Nanobody design against a Marinobacter DUF7673 protein

The site on this DUF7673 domain-containing protein from Marinobacter posed a mixed chemical problem. Its helices and loops placed greasy side chains beside charged ones, so a nanobody had to cover hydrophobic surface without stranding polar groups away from water. All structures and binding effects described here are computed predictions, however plausible they look.

Target sequence: MAARLAAQRMFIETELPVIRQRGQAALFRLLPVALSDTGQSSVVARFLLGLYNGKRFPMDMTELRRLDRALLVDCLAVLEMDHQPEMEIHLYVENGGTLFEELADRFQ

Starting nanobody: DVQLVESGGGLVQAGGSLRVSCAASGRTYLVNALGWFRQAPGKEREFVAAITTVKKDTYYADSVKGRFTISRDSAKNTVYLQMNSLKPEDTAVYYCAAIALKPDVIFSDESEYNYWGQGTQVTVSS

Backbone model:
């Protein structure tokens, strides 16, 4: 019990900040892709929308197979960050609710 | 897809104050920071100040620290530069600029900025 709490505290102090930094950087790479018109844009957009509101935007996880490896790695980094989030995914961007609802409208 | 329009430039006496504004329009959620650069005649454009959109962290060139204050009104999508204790050396065209969503930004580096205004003239008389 005491050892388990100490290990959790160590994770929060050492690993979690790195996870959050990498996840935020990955999110900032993914958002422009989701807003563009490439063949991978829709997959990235649905992934991010799924984190924004999973009930409104269920994600077919097999779509991730269509991503280039760099985009997949970025999605995994965002997902790891969102496992213990500081805030909702859209709050990392000013007016992020507007951004994410624009993504939703584009994918009808 | 982001447009920046500066205003508030003019003529002011040394020791005086002036506030310049930058109104952002269009898809403003595409930017994570806004800043000010300035260019005096015959000189290279130089960094003045920047502010991030979410955390509102501020950055200043050494030459303006303590005299200039950058701030942001998120509701109006407007960035302000309050310039106090103005000197003739502050005379320049002041440009508003914005950084697109990207990681690992060096805020004083002009090449980081993706969107630019047309500039507003500030003239400080002795």
């Amino acid at each position: 019990m005491a050892a388990r709490l100490a290990a959790q505290r160590m994770f929060i102090e050492t690993e979690l900040p790195v996870i959050r930094q990498r996840g935020q950087a990955a999110l900032f790479r993914l958002l422009p892709v989701a807003l563009s018109d490439t063949g991978q844009s829709s997959v990235v957009a649905r992934f991010l929308l799924g984190l924004y509101n999973g009930k409104r935007f269920p994600m077919d996880m097999t779509e991730l197979r269509r991503l280039d490896r760099a985009l997949l790695v970025d999605c995994l980094a965002v997902l790891e960050m969102d496992h213990q989030p500081e805030m909702e995914i859209h709050l990392y961007v000013e007016n992020g609710g507007t951004l994410f609802e624009e993504l939703a409208d584009r994918f009808q | 897809d982001v447009q920046l329009v500066e205003s508030g430039g003019g003529l002011v006496q040394a020791g005086g104050s002036l506030r310049v504004s930058c109104a952002a329009s269009g898809r403003t959620y595409l930017v994570n920071a806004l800043g000010w650069f300035r260019q005096a005649p015959g000189k290279e454009r130089e960094f003045v100040a920047a502010i991030t959109t979410v955390k509102k962290d501020t950055y200043y060139a050494d030459s303006v620290k303590g005299r200039f204050t950058i701030s942001r009104d998120s509701a109006k999508n407007t960035v302000y530069l309050q310039m106090n204790s103005l000197k003739p050396e502050d005379t320049a065209v002041y440009y508003c600029a914005a950084i697109a969503l990207k990681p690992d930004v060096i805020f004083s580096d002009e090449s980081e900025y993706n969107y630019w205004g047309q500039g507003t003239q500030v003239t400080v008389s002795s």

Numbering runs sequentially along each chain, not by an antibody scheme, and residues belong to the nanobody unless assigned to the target. Each mutant was built on and compared with the working design, the best so far, beginning with this nanobody.

The first mutant put histidine in place of Tyr29 and glutamate in place of Leu101. In CDR1, Tyr29 had rested on the target's Thr98 and Leu99 and hydrogen-bonded to its Glu102; in CDR3, Leu101 had touched the target's Phe28 and Leu31. Predicted binding was far weaker. No reliable pose emerged, perhaps because both hydrophobic contacts had turned polar.

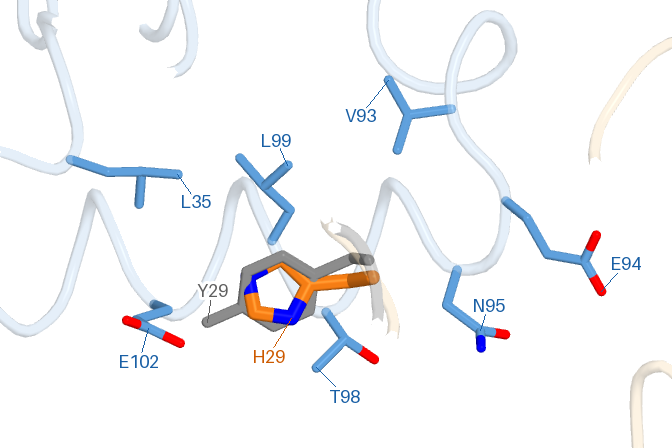
Histidine in place of Tyr29, overlaid on the earlier pose near the target's Thr98, Leu99 and Glu102, with the old side chain gray, the new orange and target residues blue. Throughout, dashed lines are the polar contacts of just the one model drawn; the text follows the consensus of the predictions, so the two can differ.

Next came phenylalanine in place of Arg27 and alanine in place of both Leu30 and Leu101. Arg27 had formed a salt bridge with the target's Glu102, near its like-charged Arg106, while Leu30 grazed its Leu35 and Leu101 met its Phe28 and Leu31. The modelled interaction got much weaker. The binding position became uncertain, plausibly from losing a charge pair and hydrophobic bulk together.

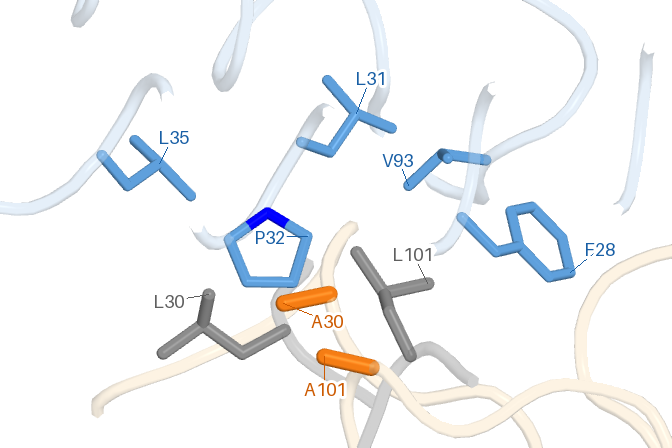
Alanine in place of Leu101 and Leu30, overlaid on the earlier pose near the target's Phe28, Leu31 and Leu35.

Phenylalanine in place of Tyr29, glycine in place of Asn32 and tyrosine in place of Pro103 followed. Besides Tyr29's contacts, these affected Asn32's light touch on the target's Phe28 and Pro103's seat on its Ala25 and Arg29. This was a far poorer predicted binder, without a dependable pose. Adding glycine and removing proline may have loosened the loops.

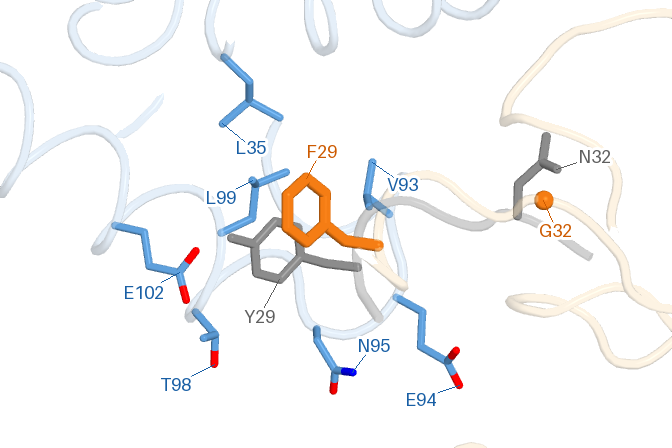
Phenylalanine in place of Tyr29 and glycine in place of Asn32, with the target's Thr98, Leu99 and Glu102.

Tyrosine in place of Arg27 and lysine in place of Tyr29 altered both partners of the target's Glu102. Predicted binding was much weaker, and the complex could not be placed reliably. Moving the positive charge along CDR1 apparently did not make up for the original salt bridge and ring contact.

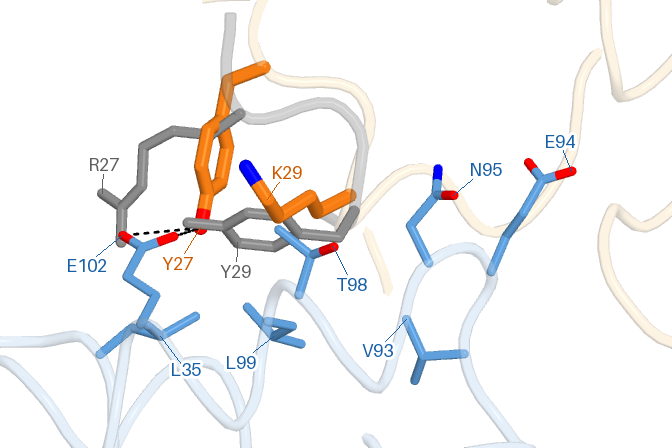
Lysine in place of Tyr29 and tyrosine in place of Arg27, with the target's Thr98, Leu99 and Glu102.

Another mutant carried asparagine in place of Tyr29, glycine in place of Asn32 and glutamine in place of Leu101. Tyr29 had covered the target's Thr98 and Leu99, and the others had reached its Phe28. The modelled interaction weakened sharply, leaving no trustworthy pose. Even uncharged amides were probably poor cover for these hydrophobic patches, though the glycine may have contributed.

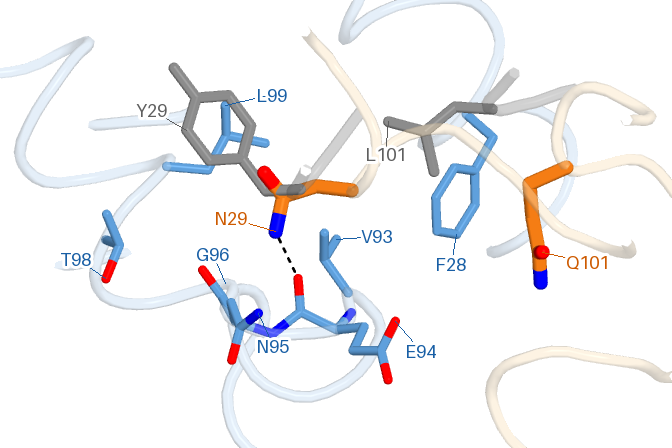
Asparagine in place of Tyr29 and glutamine in place of Leu101, with the target's Phe28, Thr98 and Leu99.

Tryptophan in place of Lys55 in CDR2 came with aspartate in place of Asn114 in CDR3. Neither old residue had a lasting target contact. Predicted binding was stronger, and this became the working design. Trp55 lay against the target's Met87 and hydrogen-bonded to its Gln24, as suits a broad indole ring bearing an NH. Asp114 made no steady contact, and Arg27 no longer sat near the target's Arg106. The added surface was a likely cause, although it was not tested alone.

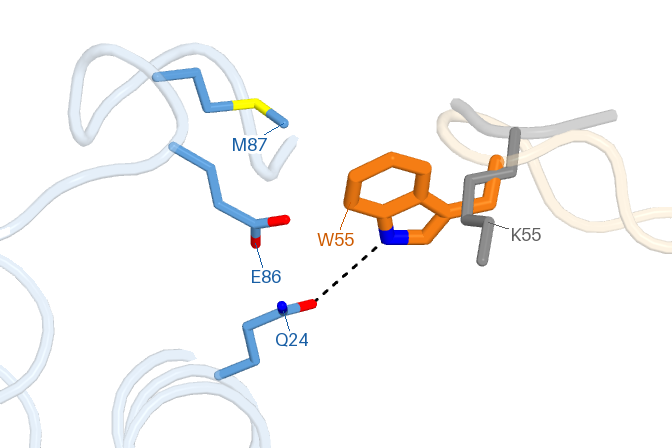
Tryptophan in place of Lys55, with the target's Gln24, Glu86 and Met87.

Aspartate in place of Asn32, which now leaned on the target's Phe28, was paired with methionine in place of Trp55, the partner of its Gln24 and Met87. The result was a much poorer predicted binder with an unresolved pose. Methionine lacked the ring and its hydrogen-bond donor, and a carboxylate may have sat badly against an aromatic face.

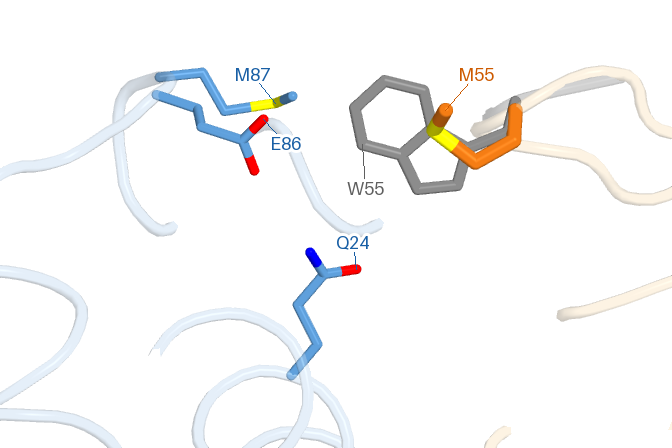
Methionine in place of Trp55, overlaid on the earlier pose near the target's Gln24 and Met87.

Glutamate in place of Lys56 in CDR2 and glycine in place of Ala100 in CDR3 changed residues with no persistent target contact. The modelled interaction got stronger, and both changes were carried forward. Neither new residue engaged the target. Leu101 traded the target's Phe28 for its Pro32, and framework Ser74 lost a hydrogen bond to its Glu94. These shifts did not clearly explain the gain.

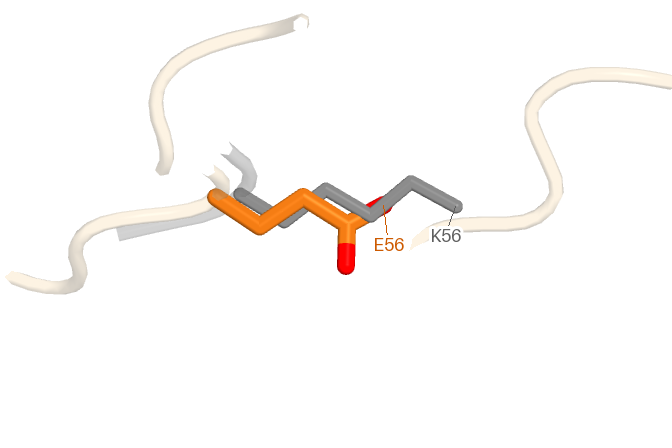
Glutamate in place of Lys56, with no target residue close enough to be drawn.

The next mutant had lysine in place of Trp55, leucine in place of Lys102 and glycine in place of Ile106. Trp55 had reached the target's Gln24, Met87 and by now Tyr92; in CDR3, Lys102 had brushed its Phe28 and Ile106 had no regular partner. Predicted binding was far weaker, with no credible pose. Losing the indole may have combined with a disturbed CDR3.

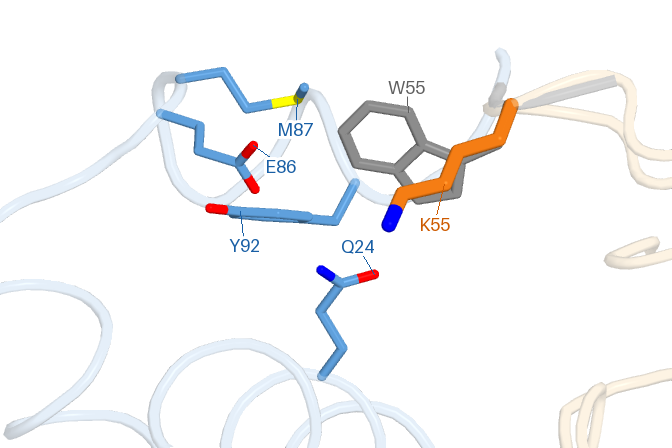
Lysine in place of Trp55, overlaid on the earlier pose near the target's Gln24, Met87 and Tyr92.

Within CDR1, phenylalanine in place of Tyr29 joined isoleucine in place of Val31 and glutamine in place of Asn32. Tyr29 had touched the target's Asn95, Thr98 and Leu99 and hydrogen-bonded to its Glu102, Asn32 had met its Phe28, and Val31 had no stable contact. This better predicted binder became the working design. Phe29 kept the ring contacts without the hydrogen bond, Gln32 stayed on the target's Phe28, and Ile31 remained unengaged. Leu101 regained the target's Phe28, while Val54 left its Glu94 and Trp55 its Tyr92. Closer hydrophobic fit may have helped, but no single change could be credited. The earlier loss with Phe29 therefore probably reflected its companion changes.

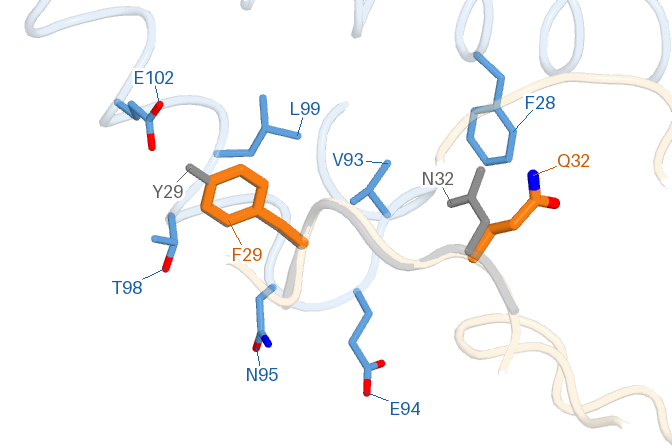
Phenylalanine in place of Tyr29 and glutamine in place of Asn32, with the target's Phe28, Asn95, Thr98 and Leu99.

Tryptophan in place of Arg27, arginine in place of Thr53 and phenylalanine in place of Val54 came next. Arg27 had paired with the target's Glu102; in CDR2, Thr53 had adjoined its Glu94 and Val54 its Tyr92 and Val93. The modelled interaction became far weaker and its geometry uncertain. Larger side chains may have crowded the target's loop just as the salt bridge was removed.

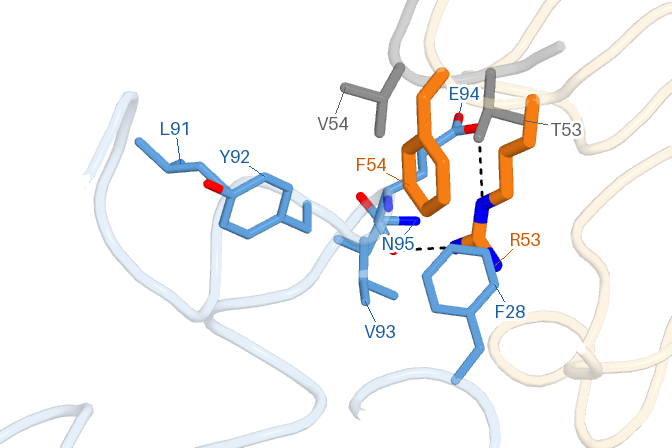
Phenylalanine in place of Val54 and arginine in place of Thr53, with the target's Tyr92, Val93 and Glu94.

Leucine in place of Thr53, threonine in place of Val54 and aspartate in place of Lys102 revisited those CDR2 contacts and a glancing one with the target's Phe28. Predicted binding was much weaker, although a pose survived. Leu53 still met the target's Glu94, and Asp102 skimmed its Phe28. Thr54 touched the target's Met87 and hydrogen-bonded to its Tyr92 backbone but left its Val93, while Phe29 lost its contact with the target's Asn95. The new hydrogen bond apparently could not offset poorer packing or added negative charge near an acidic site.

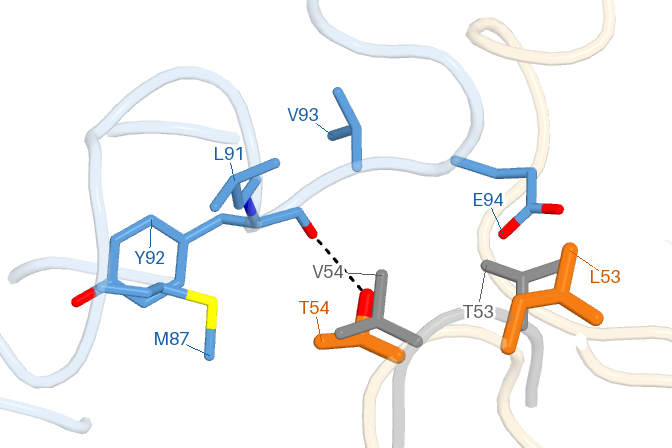
Threonine in place of Val54 and leucine in place of Thr53, with the target's Met87, Tyr92 and Glu94.

A further mutant combined tyrosine in place of Phe29, proline in place of Leu30 and arginine in place of Leu101. These residues had respectively covered the target's Asn95, Thr98 and Leu99, grazed its Leu35, and nestled among its Phe28, Leu31 and Pro32. It was a far poorer predicted binder, lacking a settled pose. Tyrosine had been tolerated before, so a constrained backbone or a charge in the greasy patch seemed likelier causes.

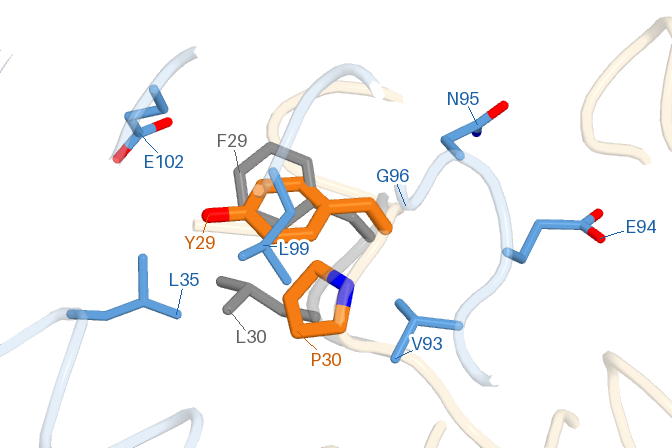
Tyrosine in place of Phe29 and proline in place of Leu30, overlaid on the earlier pose near the target's Leu35, Asn95 and Leu99.

Valine in place of Thr28, isoleucine in place of Thr53 and phenylalanine in place of Leu101 were then tried. Thr28 had hydrogen-bonded to the target's Asn95, Thr53 had touched its Glu94, and Leu101 had occupied the patch around its Leu31. The modelled interaction got much weaker, and no pose was convincing. Extra hydrophobicity did not suffice, perhaps because hydroxyls were lost beside polar residues or the ring fitted poorly.

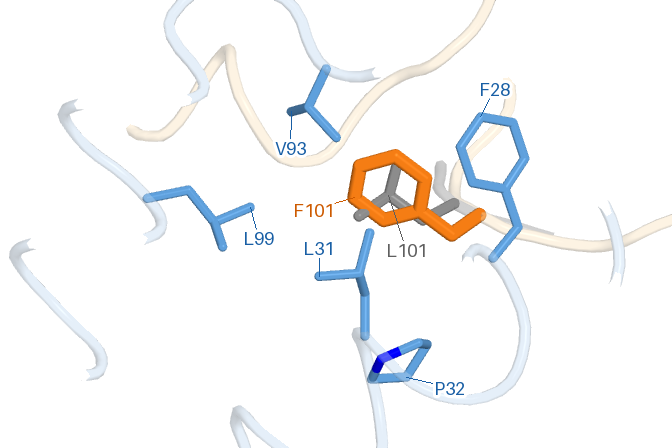
Phenylalanine in place of Leu101, with the target's Phe28, Leu31 and Pro32.

Valine in place of Thr28 appeared again, with arginine in place of Phe29 and tyrosine in place of Trp55. The CDR1 pair had held the target's Asn95, Thr98 and Leu99, while Trp55 now touched only its Met87. Predicted binding was far weaker. With no reliable pose, the smaller ring at 55 could not be judged apart from the likely damage to CDR1.

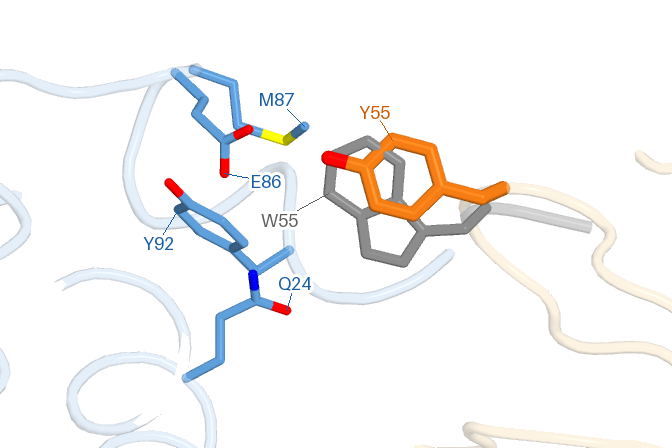
Tyrosine in place of Trp55, overlaid on the earlier pose near the target's Gln24, Met87 and Tyr92.

Isoleucine in place of Phe29, serine in place of Leu30 and threonine in place of Lys102 changed the ring over the target's Thr98 and Leu99 and the faint contacts with its Leu35 and Phe28. The mutant proved a much poorer predicted binder and could not be positioned with confidence. The smaller side chains may have left too much surface uncovered.

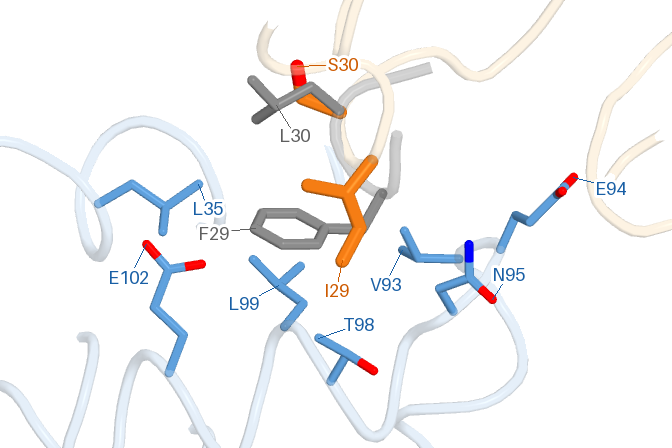
Isoleucine in place of Phe29 and serine in place of Leu30, with the target's Leu35, Thr98 and Leu99.

Threonine in place of Arg27 and leucine in place of Phe29 replaced the partners of the target's Glu102 and of its Asn95, Thr98 and Leu99. The modelled interaction weakened greatly. Thr27 found no steady partner. Leu29 touched the target's Asn95 and made a backbone hydrogen bond to it, but missed its Thr98 and Leu99, and Thr28 lost its own hydrogen bond. Both replacements seemed too short to reach the helix.

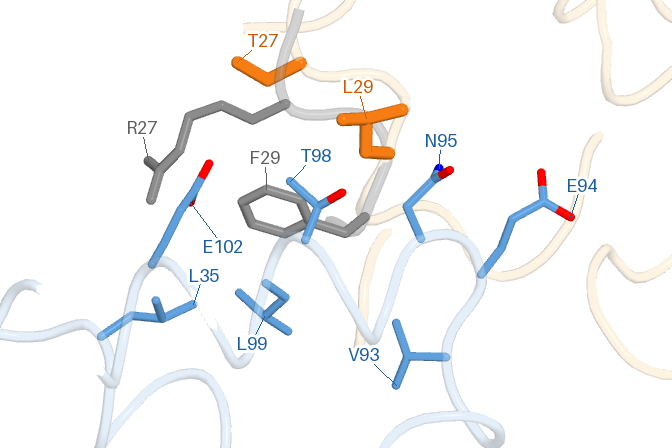
Leucine in place of Phe29 and threonine in place of Arg27, with the target's Asn95, Thr98, Leu99 and Glu102.

Isoleucine in place of both Phe29 and Val54 altered the contacts with the target's Asn95, Thr98 and Leu99 and with its Tyr92 and Val93. Predicted binding was much weaker, and the pose was indeterminate. Both positions stayed hydrophobic, suggesting that shape mattered too.

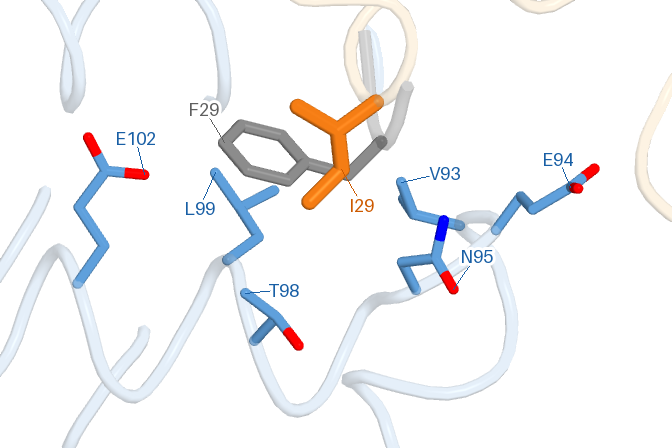
Isoleucine in place of Phe29, with the target's Asn95, Thr98 and Leu99.

The best design overall carried Phe29, Ile31, Gln32, Trp55, Glu56, Gly100 and Asp114. It was a far better predicted binder than the starting nanobody, with a confidently modelled interface.

Final nanobody: DVQLVESGGGLVQAGGSLRVSCAASGRTFLIQALGWFRQAPGKEREFVAAITTVWEDTYYADSVKGRFTISRDSAKNTVYLQMNSLKPEDTAVYYCAAIGLKPDVIFSDESEYDYWGQGTQVTVSS

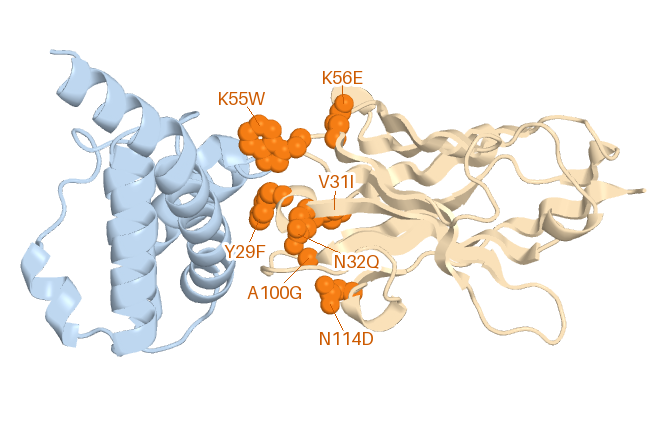
The final complex, with the target pale blue, the nanobody pale orange and side chains that differ from the start as orange spheres.

Every mutant combined changes, so preferences at single positions remained inferences. The predictions favored an aromatic ring at 29 over the target's Asn95, Thr98 and Leu99, with no need for a hydroxyl. They favored leucine at 101 among the target's Phe28, Leu31 and Pro32, a neutral amide at 32 against its Phe28, and proline at 103 on its Ala25 and Arg29. In CDR2, compact Thr53 and Val54 suited the target's Tyr92 to Glu94 stretch, and tryptophan at 55 covered its Met87. The polar anchors were Arg27 with the target's Glu102, framework Arg72 with its Glu94, and Thr28 with its Asn95. The predictions argued against losing Arg27, putting polar or aliphatic side chains at 29, replacing Leu101 or Trp55, and enlarging 53 and 54.